# Reading a nanobody interface, mutation by mutation

The target was a STAS/SEC14 domain-containing protein from Sphingomonas. Its site was a helical surface mixing hydrophobic side chains with charged residues and histidines.

Target sequence: MEALIEPSYAVAIEPDHRLLHVAVRGFWSAAMLPGYIAELLRQIAVLDTGQGCDRVLVDMTDYPIQSREIAEAHCRFIVHGRTHVGAATAIVMRSVLSRLQAKRMANIAGHELFDDEPAARAWLMTQPVRR

Starting nanobody: QVQLQESGGGLVQPGGSLRLSCAASGFTSRYSLDSWVRQAPGEGREWVSSIVRLFEFSYYADSVKGRFTIARDNVKNTLYLLMDSLKSDDTAVYYCARLDFGGGSSESWGQGTQVTVSS

This is the structural model for those sequences.
Amino acid sequence: MEALIEPSYAVAIEPDHRLLHVAVRGFWSAAMLPGYIAELLRQIAVLDTGQGCDRVLVDMTDYPIQSREIAEAHCRFIVHGRTHVGAATAIVMRSVLSRLQAKRMANIAGHELFDDEPAARAWLMTQPVRR
Amino acid sequence: QVQLQESGGGLVQPGGSLRLSCAASGFTSRYSLDSWVRQAPGEGREWVSSIVRLFEFSYYADSVKGRFTIARDNVKNTLYLLMDSLKSDDTAVYYCARLDFGGGSSESWGQGTQVTVSS
């Protein structure tokens, strides 16, 4: 029996690159959302009162297909990121199944899917900043 | 500095409905997270539901999903919890809470309102 990935999240700002880094892992229940959303709001408020953010990196490498509720929540967070923190969003997804779920959330302009973080970061550094 | 006041608790039979209100004083930023949290006798606090102003998004604990609805009236600065199909396991003191990250982090709690579901 394969070990289950423990659900978790991390949200951080990389100020030297004006980048919001969001990492999510494991299969989520709704009980994960309060802490995650609070951390997102806290970091977004810091960005909005500071120098702003040009880039968003979402690491979903170890993030399997989620329930509809969790998938819809992340879709809403991605739409907010696009409208508030910048034009360029890179999403890292290792699993083909996870990328299929991301496409079901799709109509999110200005984002790109990657299968590894270094490629995602390189792409982000080439994108136009601040409109 | 935000003050929260719950109301609407009471005694109700299983299967019944109840609406809780939480009046807030003062203005909120768009970075607020408003929540209902409950505590049954002898238990720790259990998150019930939250609504996020910035994302216009509501979410629920599995134990109440499909039975409870959270809503917010921005004009009245009031948070609601509509509870349907109540069960004895829903008996608890219900608190409203606000985390607001505008201008630095703040956390406010109401005094709680008792909900009792008994046959």

All structures and outcomes here were computed, and none was tested experimentally. Numbering runs sequentially along each chain, without an antibody scheme. Every mutation was in the binder, and each variant was built from and compared with the best design so far, the incumbent.

## 1. Threonine in place of Val52

Val52, in CDR2, rested against target Ile37 and Leu41. In silico, threonine raised affinity, and this variant became the incumbent.

Thr52 kept only the contact with Leu41, while binder Phe55 gained one with target His84. Threonine resembles valine in shape but carries a hydroxyl, which may have let the loop settle differently.

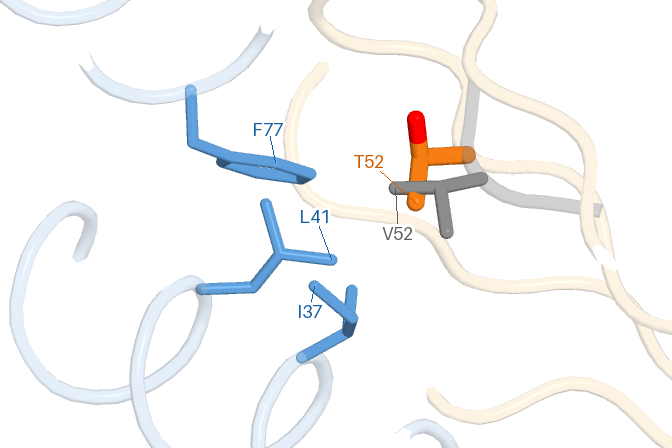
Threonine (new, orange) in place of Val52 (old, gray), with target Ile37, Leu41 and Phe77 (blue). Each close-up shows one of several predicted models, with close polar atoms joined by dashes; the text follows the consensus of the predictions, so the two can differ.

## 2. Serine in place of Tyr31, arginine in place of Phe55

Tyr31, in CDR1, lay against target Ile44, Ala45 and Asp48, hydrogen-bonding to the last. Phe55, in CDR2, touched target Arg76, Phe77, His80 and His84, with a backbone hydrogen bond to Arg76. The predicted result was severely impaired binding.

No reliable pose emerged. Removing two aromatic rings probably cost much buried surface, though this variant could not apportion the blame.

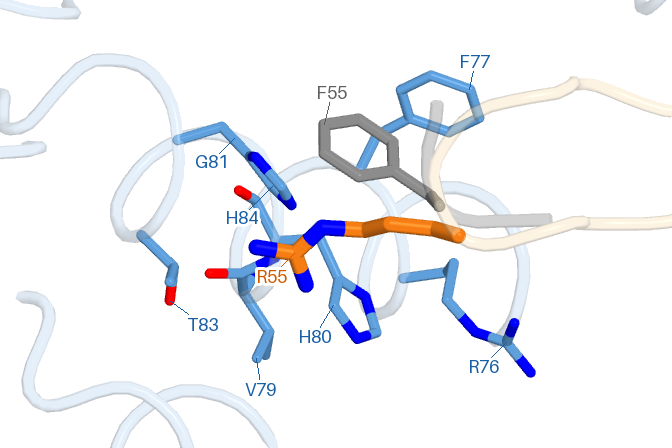
Arginine in place of Phe55, overlaid on the earlier pose near target Arg76, Phe77, His80 and His84.

## 3. Serine in place of Phe55

This mutation removed only the ring lying against target Arg76, Phe77, His80 and His84. Modelled binding deteriorated.

Ser55 merely grazed His80, and neighboring contacts shifted. Serine was probably too short to cover this patch.

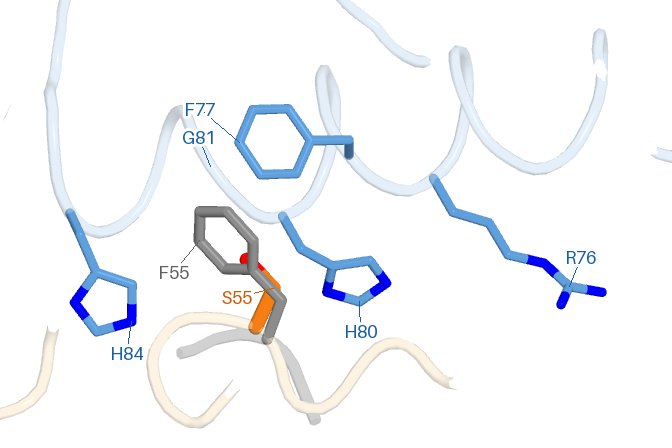
Serine in place of Phe55, with target Arg76, Phe77, His80 and His84.

## 4. Phenylalanine in place of Leu33, leucine in place of Phe101

Binder Leu33, in CDR1, touched target Ala38, while Phe101, in CDR3, covered target Ala38, Leu41 and Arg42. The variant was predicted to fall far short of the incumbent.

It could not be placed with confidence. Both positions remained hydrophobic, suggesting a problem of shape: crowding at 33, lost coverage at 101, or both.

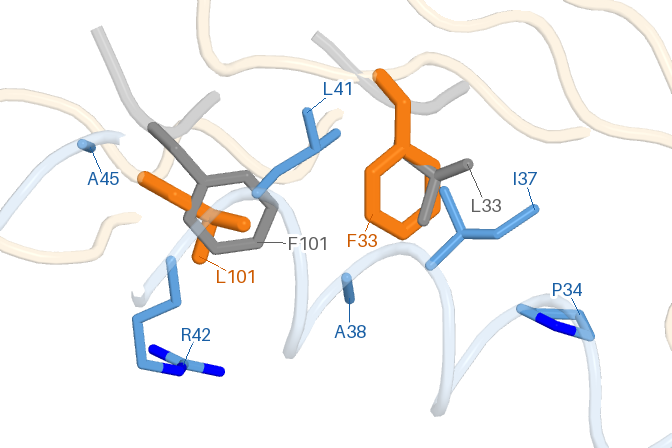
Phenylalanine in place of Leu33 and leucine in place of Phe101, with target Ala38, Leu41 and Arg42.

## 5. Asparagine in place of Leu54, proline in place of Phe57

In CDR2, Leu54 met target Leu41, and Phe57 met target Ala73, Arg76 and Phe77. The prediction was a far poorer binder than the incumbent.

Asn54 only brushed target His84, Pro57 scarcely reached Arg76, and binder Thr52 lost Leu41. A polar amide is a poor partner for leucine, and proline restricts the backbone, so either could have contributed.

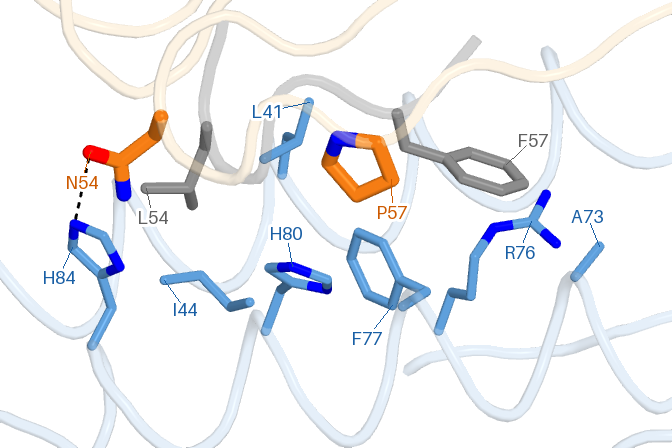
Asparagine in place of Leu54 and proline in place of Phe57, with target Leu41, Arg76, Phe77 and His84.

## 6. Threonine in place of Ser105

Ser105, in CDR3, made glancing contact with target Arg42. The computed grip neither tightened nor loosened, and the incumbent stayed.

Thr105 was just as peripheral, so its extra methyl group probably had little to bury itself against.

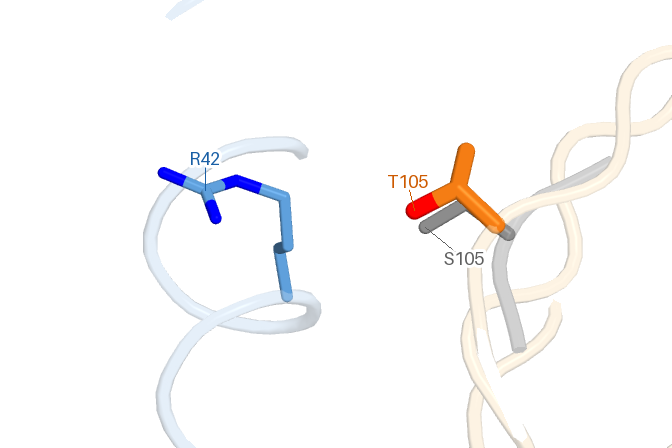
Threonine in place of Ser105, with target Arg42.

## 7. Phenylalanine in place of both Arg30 and Tyr31

In the incumbent's CDR1, Arg30 had no stable partner, while Tyr31 touched target Ile44 and Ala45 and hydrogen-bonded to Asp48. In silico, the pair of mutations lowered affinity.

Phe30 found no lasting contact either. Phe31 kept the packing and reached target His84, which binder Phe55 lost, but the hydrogen bond disappeared. The missing hydroxyl was a plausible cause, although removing a positive charge near Asp48 could also have mattered.

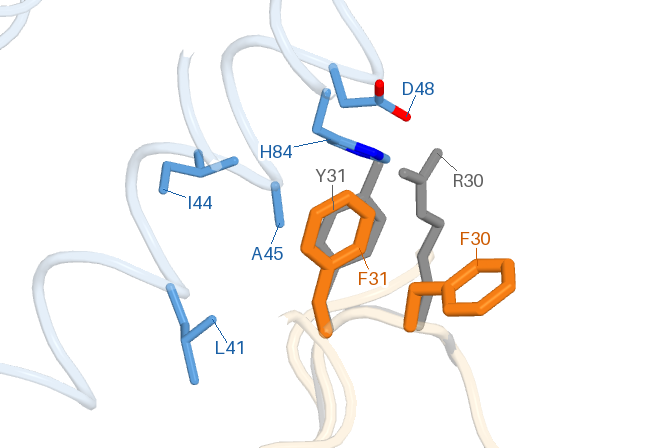
Phenylalanine in place of Arg30 and Tyr31, with target Ile44, Ala45, Asp48 and His84.

## 8. Isoleucine in place of Ser32

Ser32, in CDR1, lightly touched target Leu41. What followed the change was a large impairment of predicted binding.

The binder had no dependable pose. Isoleucine's branched bulk may have crowded the interface or distorted the loop; serine's slight contact alone did not explain the loss.

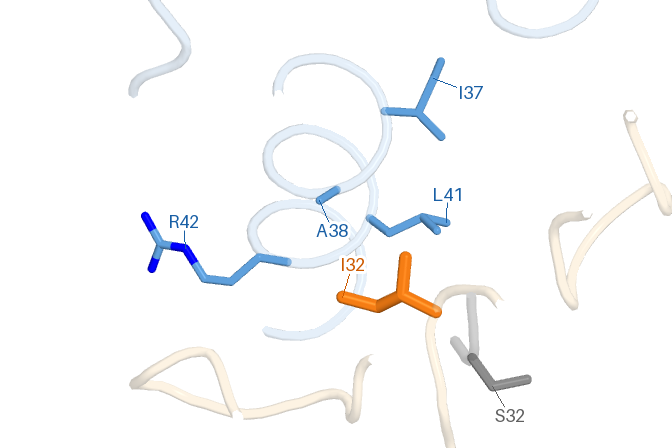
Isoleucine in place of Ser32, overlaid on the earlier pose near target Ile37, Ala38, Leu41 and Arg42.

## 9. Tyrosine in place of Phe57

Phe57 sat against target Ala73, Arg76 and Phe77. With tyrosine, expected binding persisted essentially unchanged, and the mutation was not kept.

Tyr57 held those contacts and added target Ile37. The ring apparently did the same job with or without a hydroxyl.

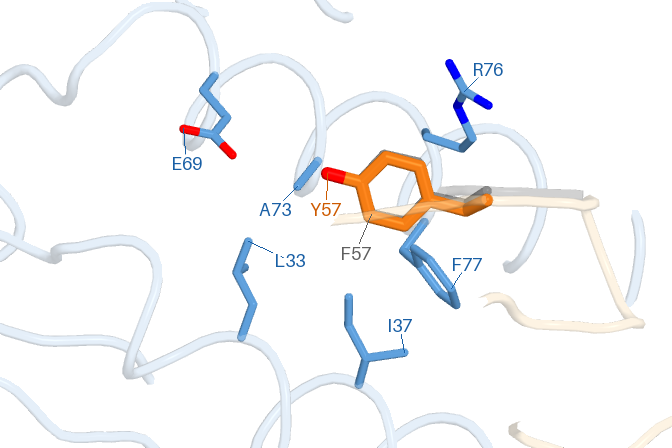
Tyrosine in place of Phe57, with target Ile37, Ala73, Arg76 and Phe77.

## 10. Glutamine in place of Tyr59

Tyr59, in CDR2, spanned the target's Leu33 and Ile37. The binder bearing glutamine greatly underperformed the incumbent in the predictions.

Gln59 retained only target Leu33, and binder Thr52 parted from target Leu41. A flexible polar chain probably could not replace a broad ring on this hydrophobic patch.

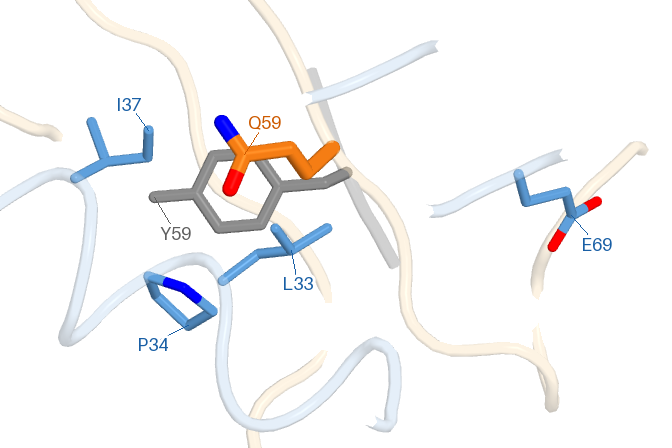
Glutamine in place of Tyr59, with target Leu33, Pro34, Ile37 and Glu69.

## 11. Valine in place of Leu54, isoleucine in place of Phe57

Leu54 leaned on target Leu41, and Phe57 on target Ala73, Arg76 and Phe77. The computed verdict was a poorer binder than the incumbent.

Ile57 met target Arg76, Phe77 and His80, but Val54 only skimmed target Leu41 and His84, and binder Thr52 lost Leu41. Valine may have lacked reach, or branching close to the backbone may have suited this loop poorly.

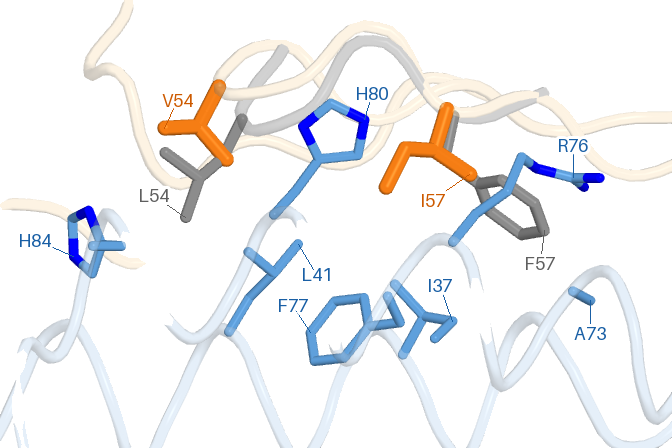
Valine in place of Leu54 and isoleucine in place of Phe57, with target Leu41, Arg76, Phe77 and His80.

## 12. Glutamine in place of Leu54, tryptophan in place of Glu56

Leu54 contacted target Leu41, whereas its CDR2 neighbor Glu56 hardly reached target Arg76. The modelled grip loosened sharply.

Gln54 left Leu41 and only grazed target His84, while Trp56 stayed marginal at Arg76. Binder Thr52 also lost Leu41. Reduced hydrophobic cover there was a likely cause, though the tryptophan's effect was not isolated.

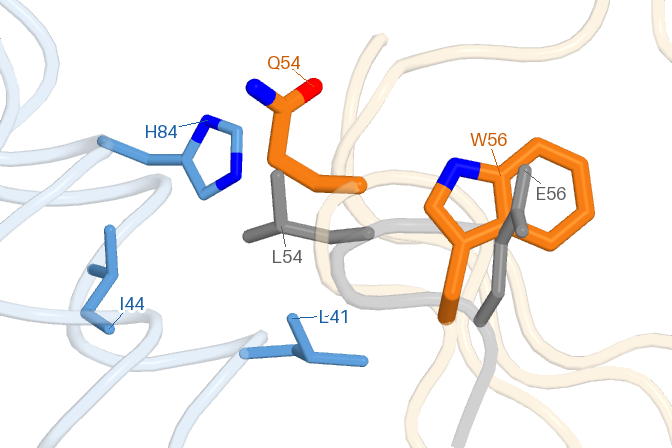
Glutamine in place of Leu54 and tryptophan in place of Glu56, with target Leu41, Ile44 and His84.

## 13. Arginine in place of Phe55

Phe55 lay across target Arg76, Phe77, His80 and His84. In silico, arginine alone left affinity about the same, and the incumbent stayed.

Arg55 rested against His84 and hydrogen-bonded to it, perhaps offsetting the lost ring with a reach that serine lacked. The collapse of variant 2 therefore probably arose from serine in place of Tyr31, alone or in combination.

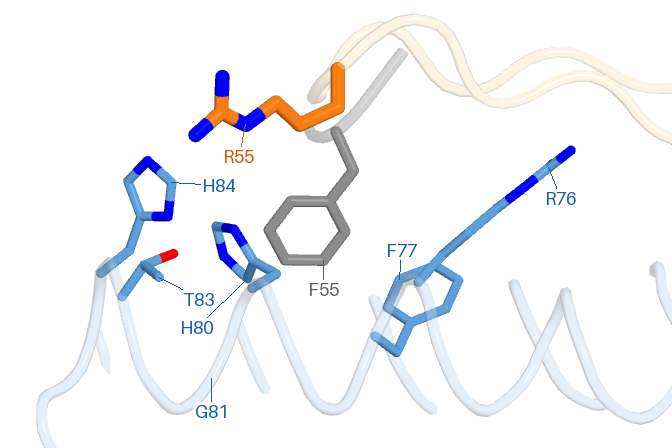
Arginine in place of Phe55, with target Arg76, Phe77, His80 and His84.

## 14. Methionine in place of Leu54, leucine in place of Phe57

Leu54 touched target Leu41, and Phe57 touched target Ala73, Arg76 and Phe77. The predicted result was enhanced binding, and this variant became the incumbent.

Met54 spanned target Leu41 and Ile44, while Leu57 met target Arg76, Phe77 and His80. Binder Ser58 gained a backbone hydrogen bond to Arg76, and binder Leu33 and Trp47 picked up target Pro34 and Ala31, respectively. A longer hydrophobic chain at 54 and a smaller one at 57 may together have seated the loop more closely.

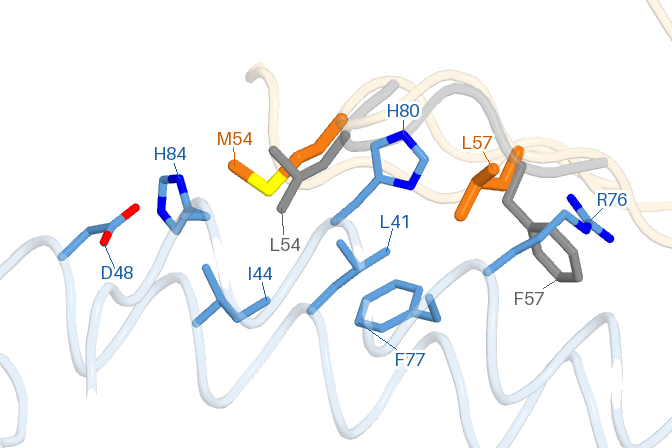
Methionine in place of Leu54 and leucine in place of Phe57, with target Leu41, Ile44, Arg76, Phe77 and His80.

## 15. Histidine in place of Leu57

Leu57 lay against target Arg76, Phe77 and His80. With histidine, computed binding held roughly steady, and leucine was retained.

His57 touched target Glu72 and Arg76, while binder Phe55 traded target Gly81 and His84 for Ile37 and Leu40. These gains and losses may have balanced.

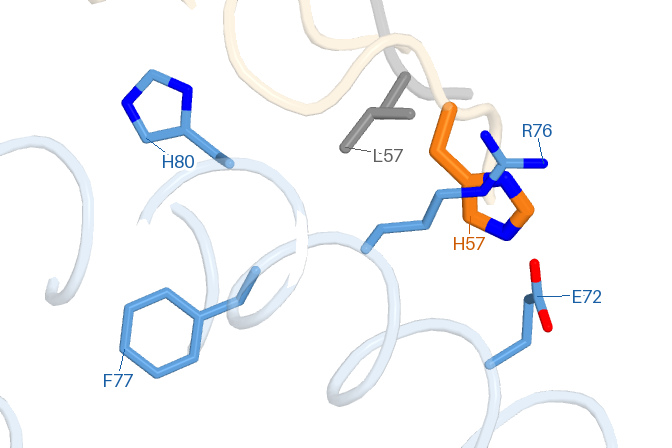
Histidine in place of Leu57, with target Glu72, Arg76, Phe77 and His80.

## 16. Alanine in place of Leu33

Binder Leu33 contacted target Pro34 and Ala38. The alanine variant was predicted to perform like the incumbent and was not carried forward.

Ala33 only brushed target Leu41, while binder Met54 gained packing and a backbone hydrogen bond with target His80. Either leucine's contacts contributed little, or shifts in CDR2 compensated.

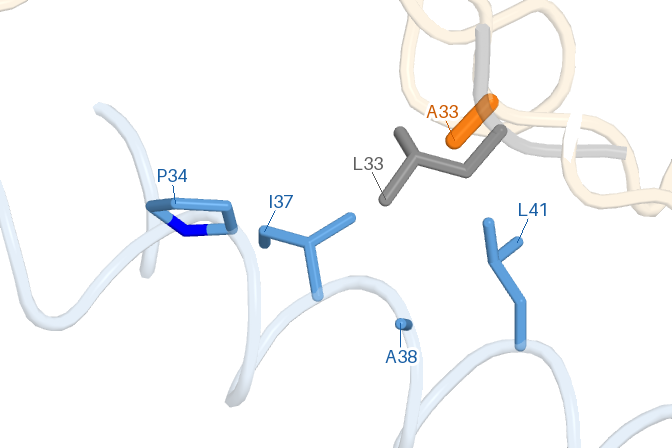
Alanine in place of Leu33, with target Pro34, Ile37, Ala38 and Leu41.

## The best design and what the target wants

Variant 14 ranked best overall, carrying threonine in place of Val52, methionine in place of Leu54 and leucine in place of Phe57. It had a confidently modelled interface and was predicted to bind far better than the starting nanobody.

Final sequence: QVQLQESGGGLVQPGGSLRLSCAASGFTSRYSLDSWVRQAPGEGREWVSSITRMFELSYYADSVKGRFTIARDNVKNTLYLLMDSLKSDDTAVYYCARLDFGGGSSESWGQGTQVTVSS

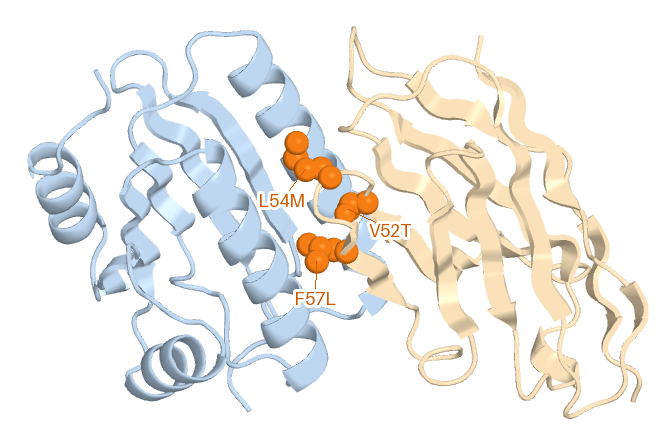
The final complex, with the target pale blue, the binder pale orange and side chains that differ from the start as orange spheres.

The predictions favored broad cover of the target's hydrophobic helical surface by binder Tyr31, Tyr59 and Phe101. The evidence for a ring was clearest at 59, while Tyr31 also offered a hydrogen bond to target Asp48. Beside target Leu41, they favored threonine at binder position 52 and a long hydrophobic chain at 54, with methionine doing best when paired with Leu57. Position 55 appeared to need reach, from phenylalanine or arginine. Position 57 was more permissive: tyrosine matched phenylalanine, and histidine matched leucine.

The predictions argued against isoleucine at binder position 32, serine at 55 and glutamine at 59. With less certainty, because the mutations came in pairs, they also disfavored replacing Tyr31 or Phe101, enlarging Leu33, putting proline at 57, and making position 54 short or polar.